# Mutating a minibinder against a MobF family relaxase

A tyrosine on a helix, beside the open edge of a β-sheet, is the landmark of this site on a MobF family relaxase from Cysteiniphilum. The binder was a 71-residue miniprotein. All structures and binding effects here came from computation, not experiment.

Target, possibly a single domain: EWGGALAEKAGLLGKEVKAEQLAQVLEGHLMGQSVQRGAAKGGQANSVRCAGHDIVFSAPKSVSVMALLFGDYRLMQAHQAAVKDVMTEFARLVPVMRIRDKVTGESMRVKTDQILYAMETHKVSRNLDPQVHTHALAINMAIDDEGKLRAINIDDFYDQKLNIYLGKLYQASLNKRVRQCGYKT

Starting binder: GELRYRVRPEETYDEETEVRIKTQELEVIDDDGDNFRLTIRTFYVPDDDDDDDDFFFLFVLLIFLIFLFSS

Predicted starting complex, target first:
């Protein structure tokens, strides 16, 4: 399932993730444009670029057991809704574009929520234990106010301790939604 | 549930796709063992002129399989 404000602009919001579209966005292509990767291409041999950030939310064992073994689909929905809450807040707080001011030549940090992510929920671990987990793959692109695709930087996720904050948000959102289903948390 | 986290900066390299993965893991540790986990993996791919996309197609297949079949 595609999410984010850029997914809405691209007509992808809520749609199934298809391999062809995923390949295009991981290459930095969307809506007939390409993310400009700058001149770093002339750097080291075997230059690399970031394709994206896979953020994986693994539910508590109790939630996974109740959702999958006892069939309480509301707990699956609670988990998925908590992930959406976190991804909305991630988009609001974390992504930064670096934009050069055309007049002064200064590089500016510009926050954006205009990002694209793919979400997919799985029900089992590799050893077939019940484990509800969601991949939220944040694609390395955002759209600026001029409609241009740019790479994003997520250093604030680490440097501003937003990873801890967003983990707490997941826990709080999940617990609230689980309580609304009548469970004790 | 006290939130403790563990930063494990790992980097792995897949020779067939030439993908590098940097990983950080956060885990809530509960005395009863009812933990949740938040993991982030950043994917770095070769940034050549795209003369040969075979390795990139393998990377996309790996990502797609992670979405369909991974834990």

The binder's third strand paired with the target's sheet and ran past that tyrosine, Tyr158, while its helix lay against the target's Leu22 and Leu26. Each mutant was built on the best design so far and compared with it. Mutated residues below belong to the binder, and their contact partners to the target.

## D49E/S70Q

Both positions lay in loops: Asp49 had no steady partner, and Ser70 grazed His122, His133 and His135. Predicted binding was essentially unchanged, and neither mutation was kept. Glu49 only brushed Gly43 and Gln70 found no lasting contact, so both seemed peripheral.

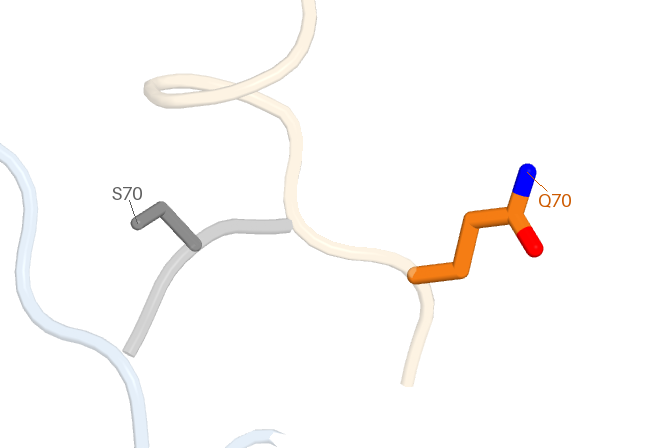
S70Q, with the old binder laid onto the new pose and no target residue near enough to draw; close-ups show old side chains gray, new ones orange and target residues blue. Here and below, any dashes link polar atoms that lie close in one sampled model; the text counts only contacts that most of the models share.

## F36W/F67R

Phe36, on the third strand, packed against Pro60, Gly167, Tyr170 and Gln171. Helical Phe67 lay on Ala118, Glu120, His135 and Leu137, its backbone hydrogen-bonded to His122. The pair was computed to be neutral and was dropped. Trp36 kept the same partners, while Arg67 held none. The pose shifted, and new contacts with Phe157 and Tyr158 may have offset the loss.

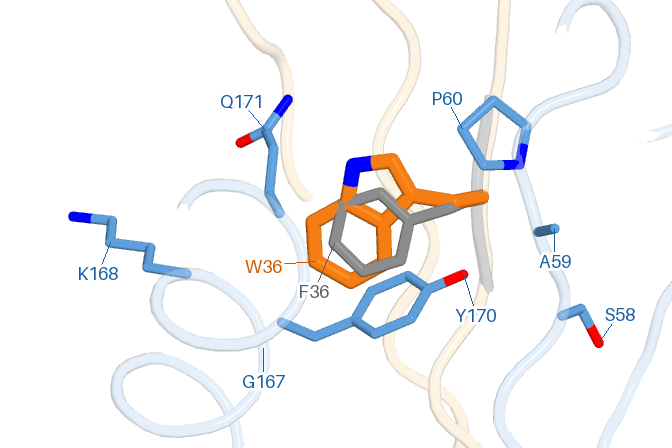
F36W beside the target's Pro60, Gly167, Tyr170 and Gln171.

## F36L/L38E/I63L

Along with Phe36, this mutant changed its strand neighbor Leu38, which packed on Ile55 and Phe57, and helical Ile63, which touched Leu26. It was predicted to bind more weakly and was discarded. No reliable pose emerged. Burying a carboxylate among hydrophobic side chains is costly, making Glu38 the likeliest culprit, though it was never tested alone.

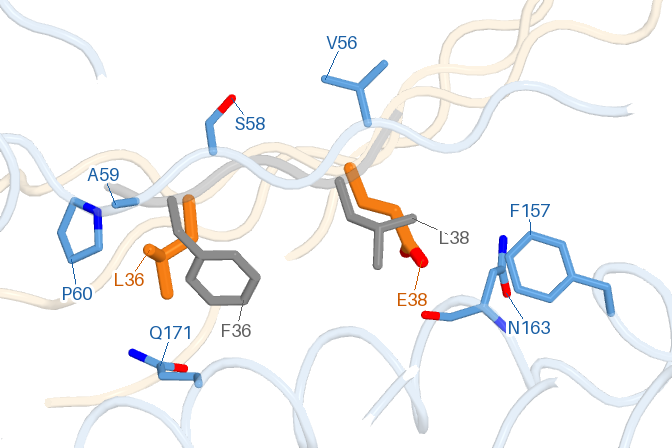
F36L and L38E with the target's Val56, Pro60, Phe157 and Gln171.

## F43S/V60L/S70G

Phe43, on the third strand, packed on Asp54 and made backbone hydrogen bonds to Ala51 and Gly52. Helical Val60 touched Ala23, and Ser70 skimmed the histidines. Together the mutations were expected to enhance affinity greatly, and this became the best design so far.

Ser43 lost those contacts and only grazed Arg49 and Cys50, Leu60 reached Leu26 and Glu27, and Gly70 brushed His122. Elsewhere, the binder's Val7 gained Gln160 and Ile164, and its Lys22 backbone bonded to Tyr158. Removing the ring may have let the binder settle differently, or the longer leucine may have packed better.

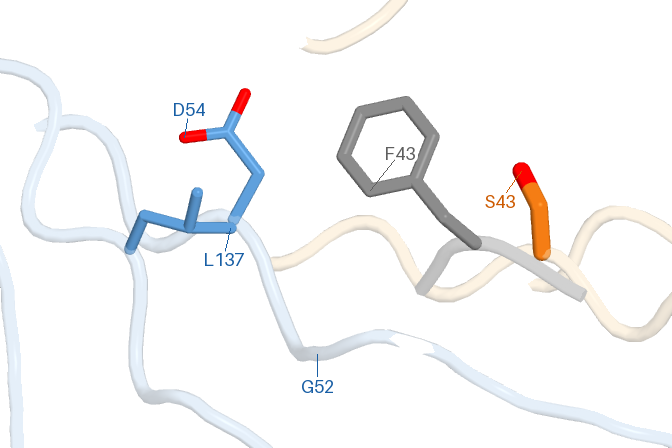
F43S with the target's Gly52, Asp54 and Leu137.

## Q24Y/T42N

Gln24, on the second strand, packed on Tyr158 and hydrogen-bonded to its backbone and to Asn163. Thr42, on the third, bonded to His53 and Tyr158. Predicted binding was much weaker, so the pair was rejected. The complex could not be modelled with confidence. A bulky tyrosine probably could not reproduce the amide's bonds, and asparagine suits a strand less well than threonine.

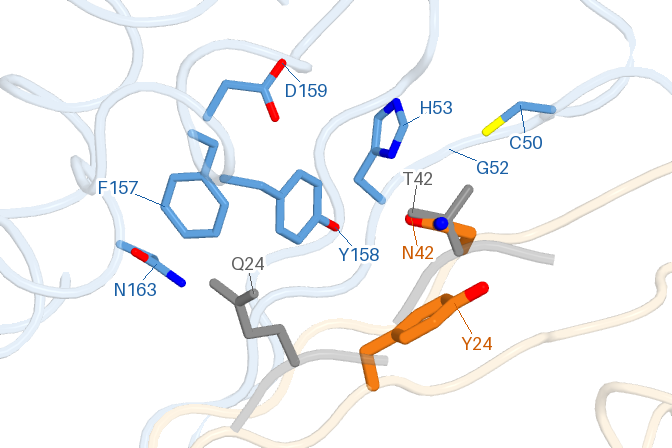
Q24Y and T42N around the target's His53, Tyr158 and Asn163.

## K22L/I40V

Lys22, on the second strand, lay against Tyr158 and bonded to it through the backbone. Ile40, on the third, nestled among His53, Ile55, Phe157 and Tyr158. The mutations were predicted to impair binding severely and were not retained. Leu22 made no steady contact, and Val40, one carbon shorter, reached only Ile55 and Phe157. Both thus let go of Tyr158, a plausible cause, and backbone bonds gained by Ser43 did not compensate.

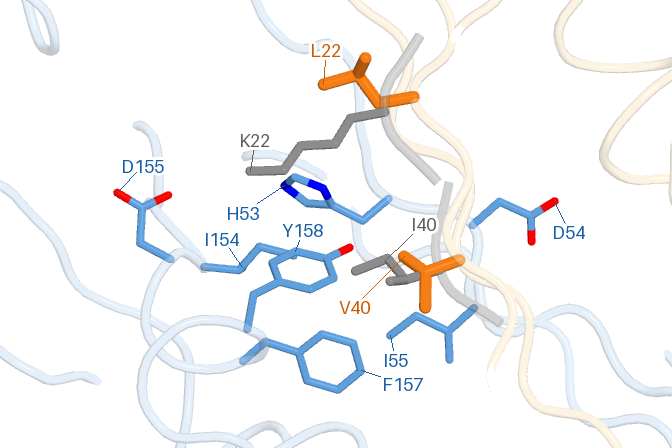
K22L and I40V near the target's His53, Ile55, Phe157 and Tyr158.

## N35S/L68Y

Asn35, on the third strand, lightly touched Ala59, Pro60 and Lys61, while Leu68, at the helix's end, grazed His122. This mutant was predicted to bind more tightly and became the best design so far. Ser35 behaved like the asparagine, but Tyr68 packed on Ala19 and Leu22 and hydrogen-bonded to the backbone of Val17 and Ala19. A ring tipped with a hydroxyl can do both jobs, so it probably supplied the gain.

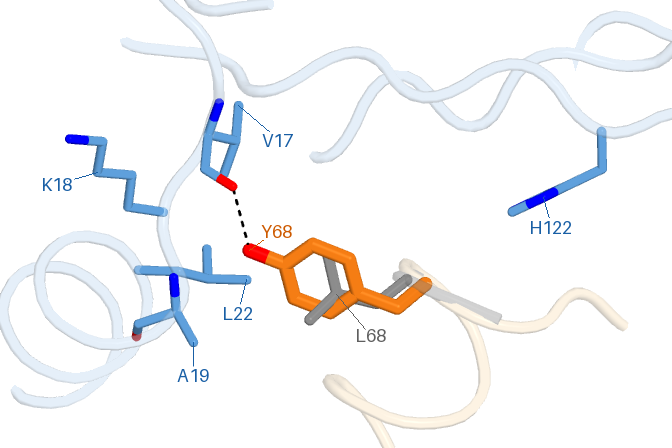
L68Y with the target's Val17, Ala19, Leu22 and His122.

## F36Q/F64L

Phe36 still occupied its patch around Pro60, and helical Phe64 covered Leu22, Ala23 and Leu26. The double mutation was computed to be favorable and was carried forward. Gln36 retained Pro60, Tyr170 and Gln171, Leu64 retained only Leu22, and the binder's Asp48 picked up Ala45. Glutamine may suit that partly polar patch, but the contacts did not clearly explain the improvement.

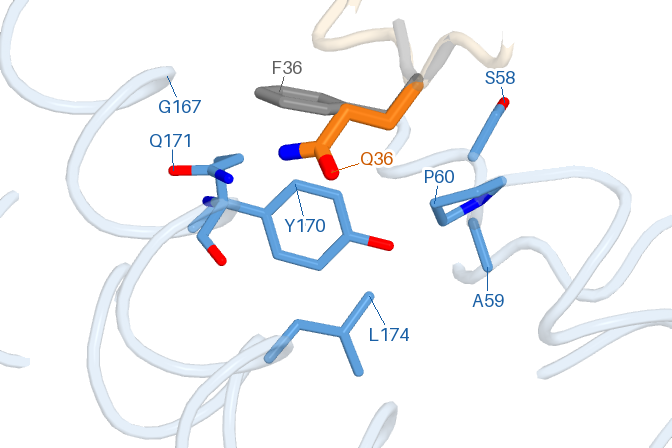
F36Q among the target's Pro60, Tyr170 and Gln171.

## L3Q/V7F

Leu3, in the opening loop, packed on Gln171, and Val7, on the first strand, on Gln160. Expected affinity hardly moved, and the mutant was set aside. Gln3 hydrogen-bonded to Gln171 and Phe7 added Asn163, but the binder's Gln24 lost its bonds to Tyr158 and Asn163, perhaps cancelling any benefit.

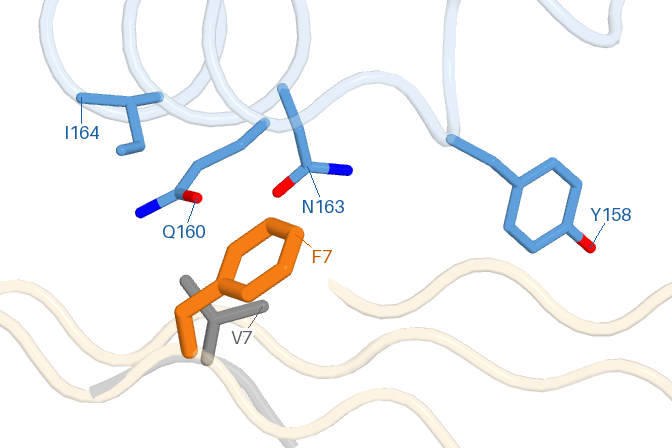
V7F beside the target's Gln160, Asn163 and Ile164.

## V7F/S43F/F69N

Val7 rested on Gln160, Ser43 grazed Arg49 and Cys50, and helical Phe69 brushed His122. The combination was expected to reduce affinity sharply and was abandoned. It gave no dependable pose. Since Phe7 had been tolerated alongside Gln3, suspicion fell on Phe43 or Asn69.

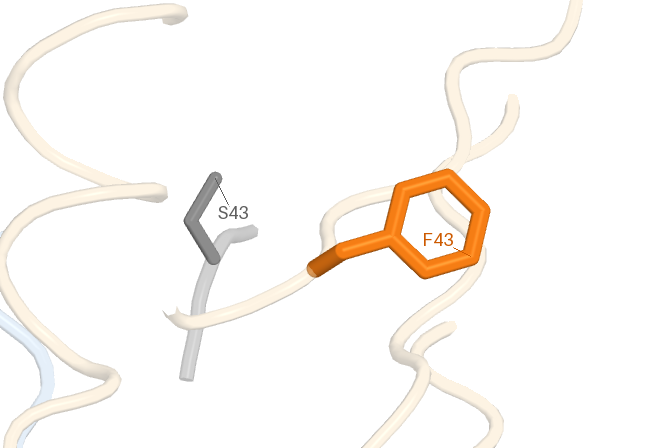
S43F laid onto the earlier design's pose, with no target residue near enough to draw.

## Y44H/Y68E

Tyr44, on the third strand, packed on Val48 and Cys50, while Tyr68 held Val17, Ala19 and Leu22 and made a backbone bond to His122. Predicted binding was far weaker, and both tyrosines stayed. The mutant's placement was uncertain. Glutamate seemed a poor substitute against nonpolar side chains, and histidine may also have packed less well.

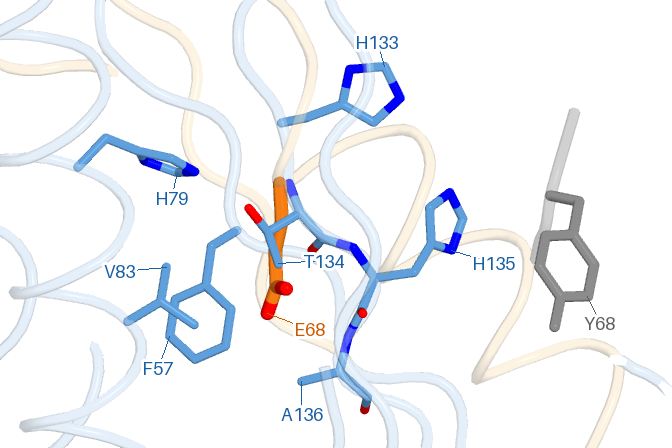
Y68E laid onto the earlier design's pose, with target residues including Phe57, His133 and His135.

## V28I/S43F/L64F

Val28, on the second strand, skimmed Gly167 and Gln171, Ser43 lay lightly against Arg49 and Cys50, and Leu64 packed on Leu22. This set was computed to be strongly unfavorable and was dropped. No trustworthy pose was found. It restored two rings removed in earlier gains, and either might have crowded the altered interface.

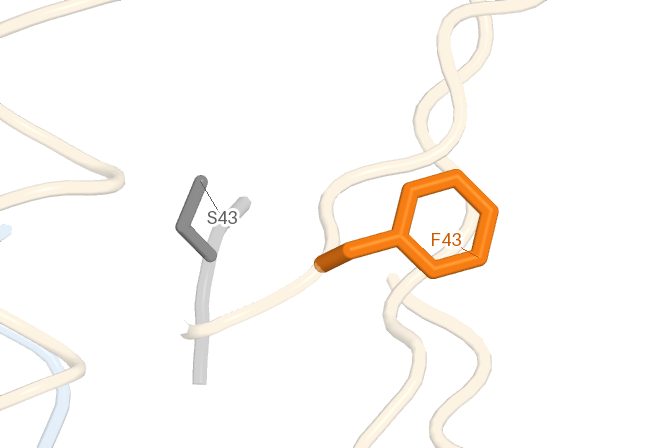
S43F superposed on the earlier design's pose, without any target residue in drawing range.

## Q24N/S43F

Gln24 bridged Tyr158 and Asn163, while Ser43 had only its glancing contacts. The mutant was predicted to bind much more weakly and was rejected. Its pose was unresolved. Asparagine may have been too short to form the bridge. Every return to Phe43 had now fared badly, although always in company with other mutations.

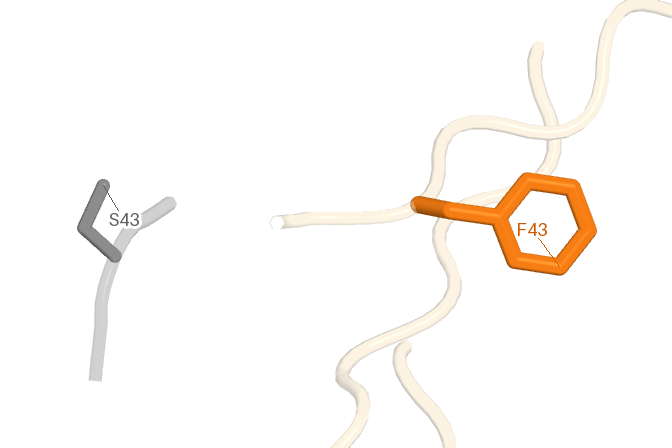
S43F placed on the earlier design's pose, with no target residue close enough to show.

## L3Q/L61Q

Leu3 packed on Gln171, and helical Leu61 had no steady partner. Predicted binding stayed about level, so neither change was adopted. Gln3 again traded packing for a hydrogen bond to Gln171, apparently an even exchange, and Gln61 remained off the interface.

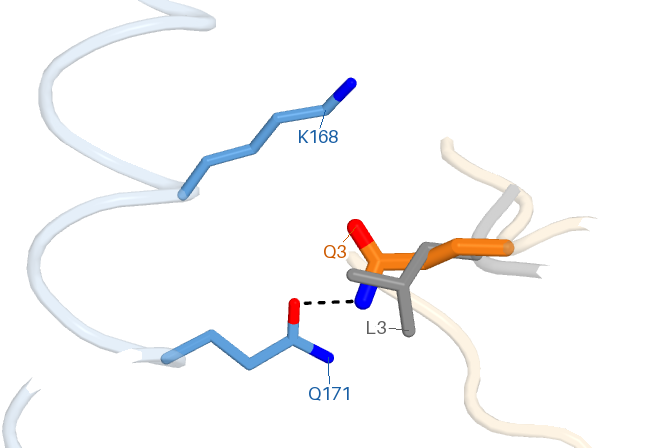
L3Q with the target's Lys168 and Gln171.

## Y68F/G70F

Tyr68 bonded to the backbone of Val17 and Ala19, and Gly70, in the tail, brushed His122 and His135. The pair was predicted to impair binding greatly and was discarded. No convincing pose remained. Phe68 lacked the hydroxyl that presumably made those bonds, but a ring at position 70 could also have clashed.

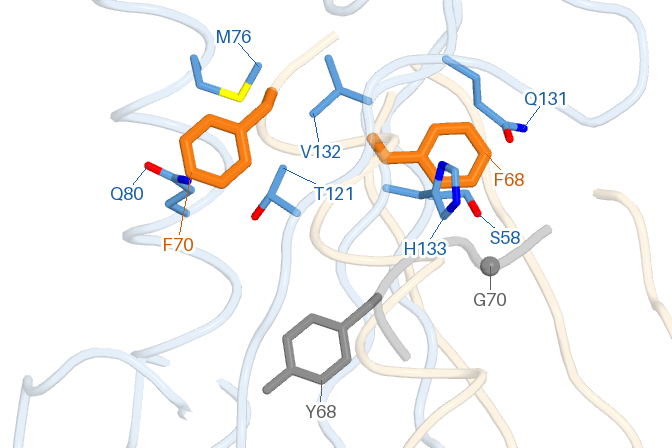
Y68F and G70F laid onto the earlier design's pose, with target residues including Thr121, Val132 and His133.

## What the target wants

The best design overall carried N35S/F36Q/F43S/V60L/F64L/L68Y/S70G. It was predicted to bind far more tightly than the start, with a confidently modelled interface.

Final binder: GELRYRVRPEETYDEETEVRIKTQELEVIDDDGDSQRLTIRTSYVPDDDDDDDDFFFLFLLLILLIFYFGS

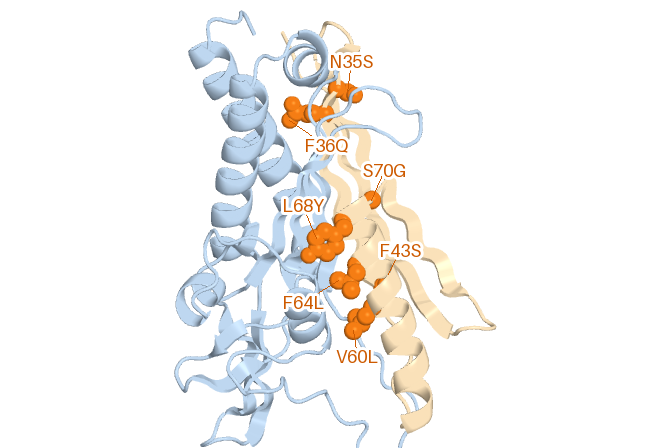
The final complex, with the target pale blue, the binder pale orange and side chains that differ from the start as orange spheres.

The predictions favored a binder strand paired with the target's Asp54, Val56 and Ser58, with hydrophobic Leu38 and Ile40 facing Phe57, Ile55 and Phe157. The target's Tyr158 was best surrounded by the binder's Lys22, Gln24, Ile40 and Thr42, combining packing with hydrogen bonds. Nearby, the favored binder had glutamine at 36, a small serine at 43 and tyrosine at 44.

On the binder's helix, the predictions favored leucines at 60 and 64 against the target's Leu26 and Leu22, and a tyrosine at 68 reaching the backbone of Val17 and Ala19. Phe67 packed broadly, although one mutant lost it without net cost.

Most mutations were tested only in groups, so the warnings are inferences: avoid acidic side chains at 38 and 68, bulky rings at 43 and 70, and changes that loosen the hold on the target's Tyr158.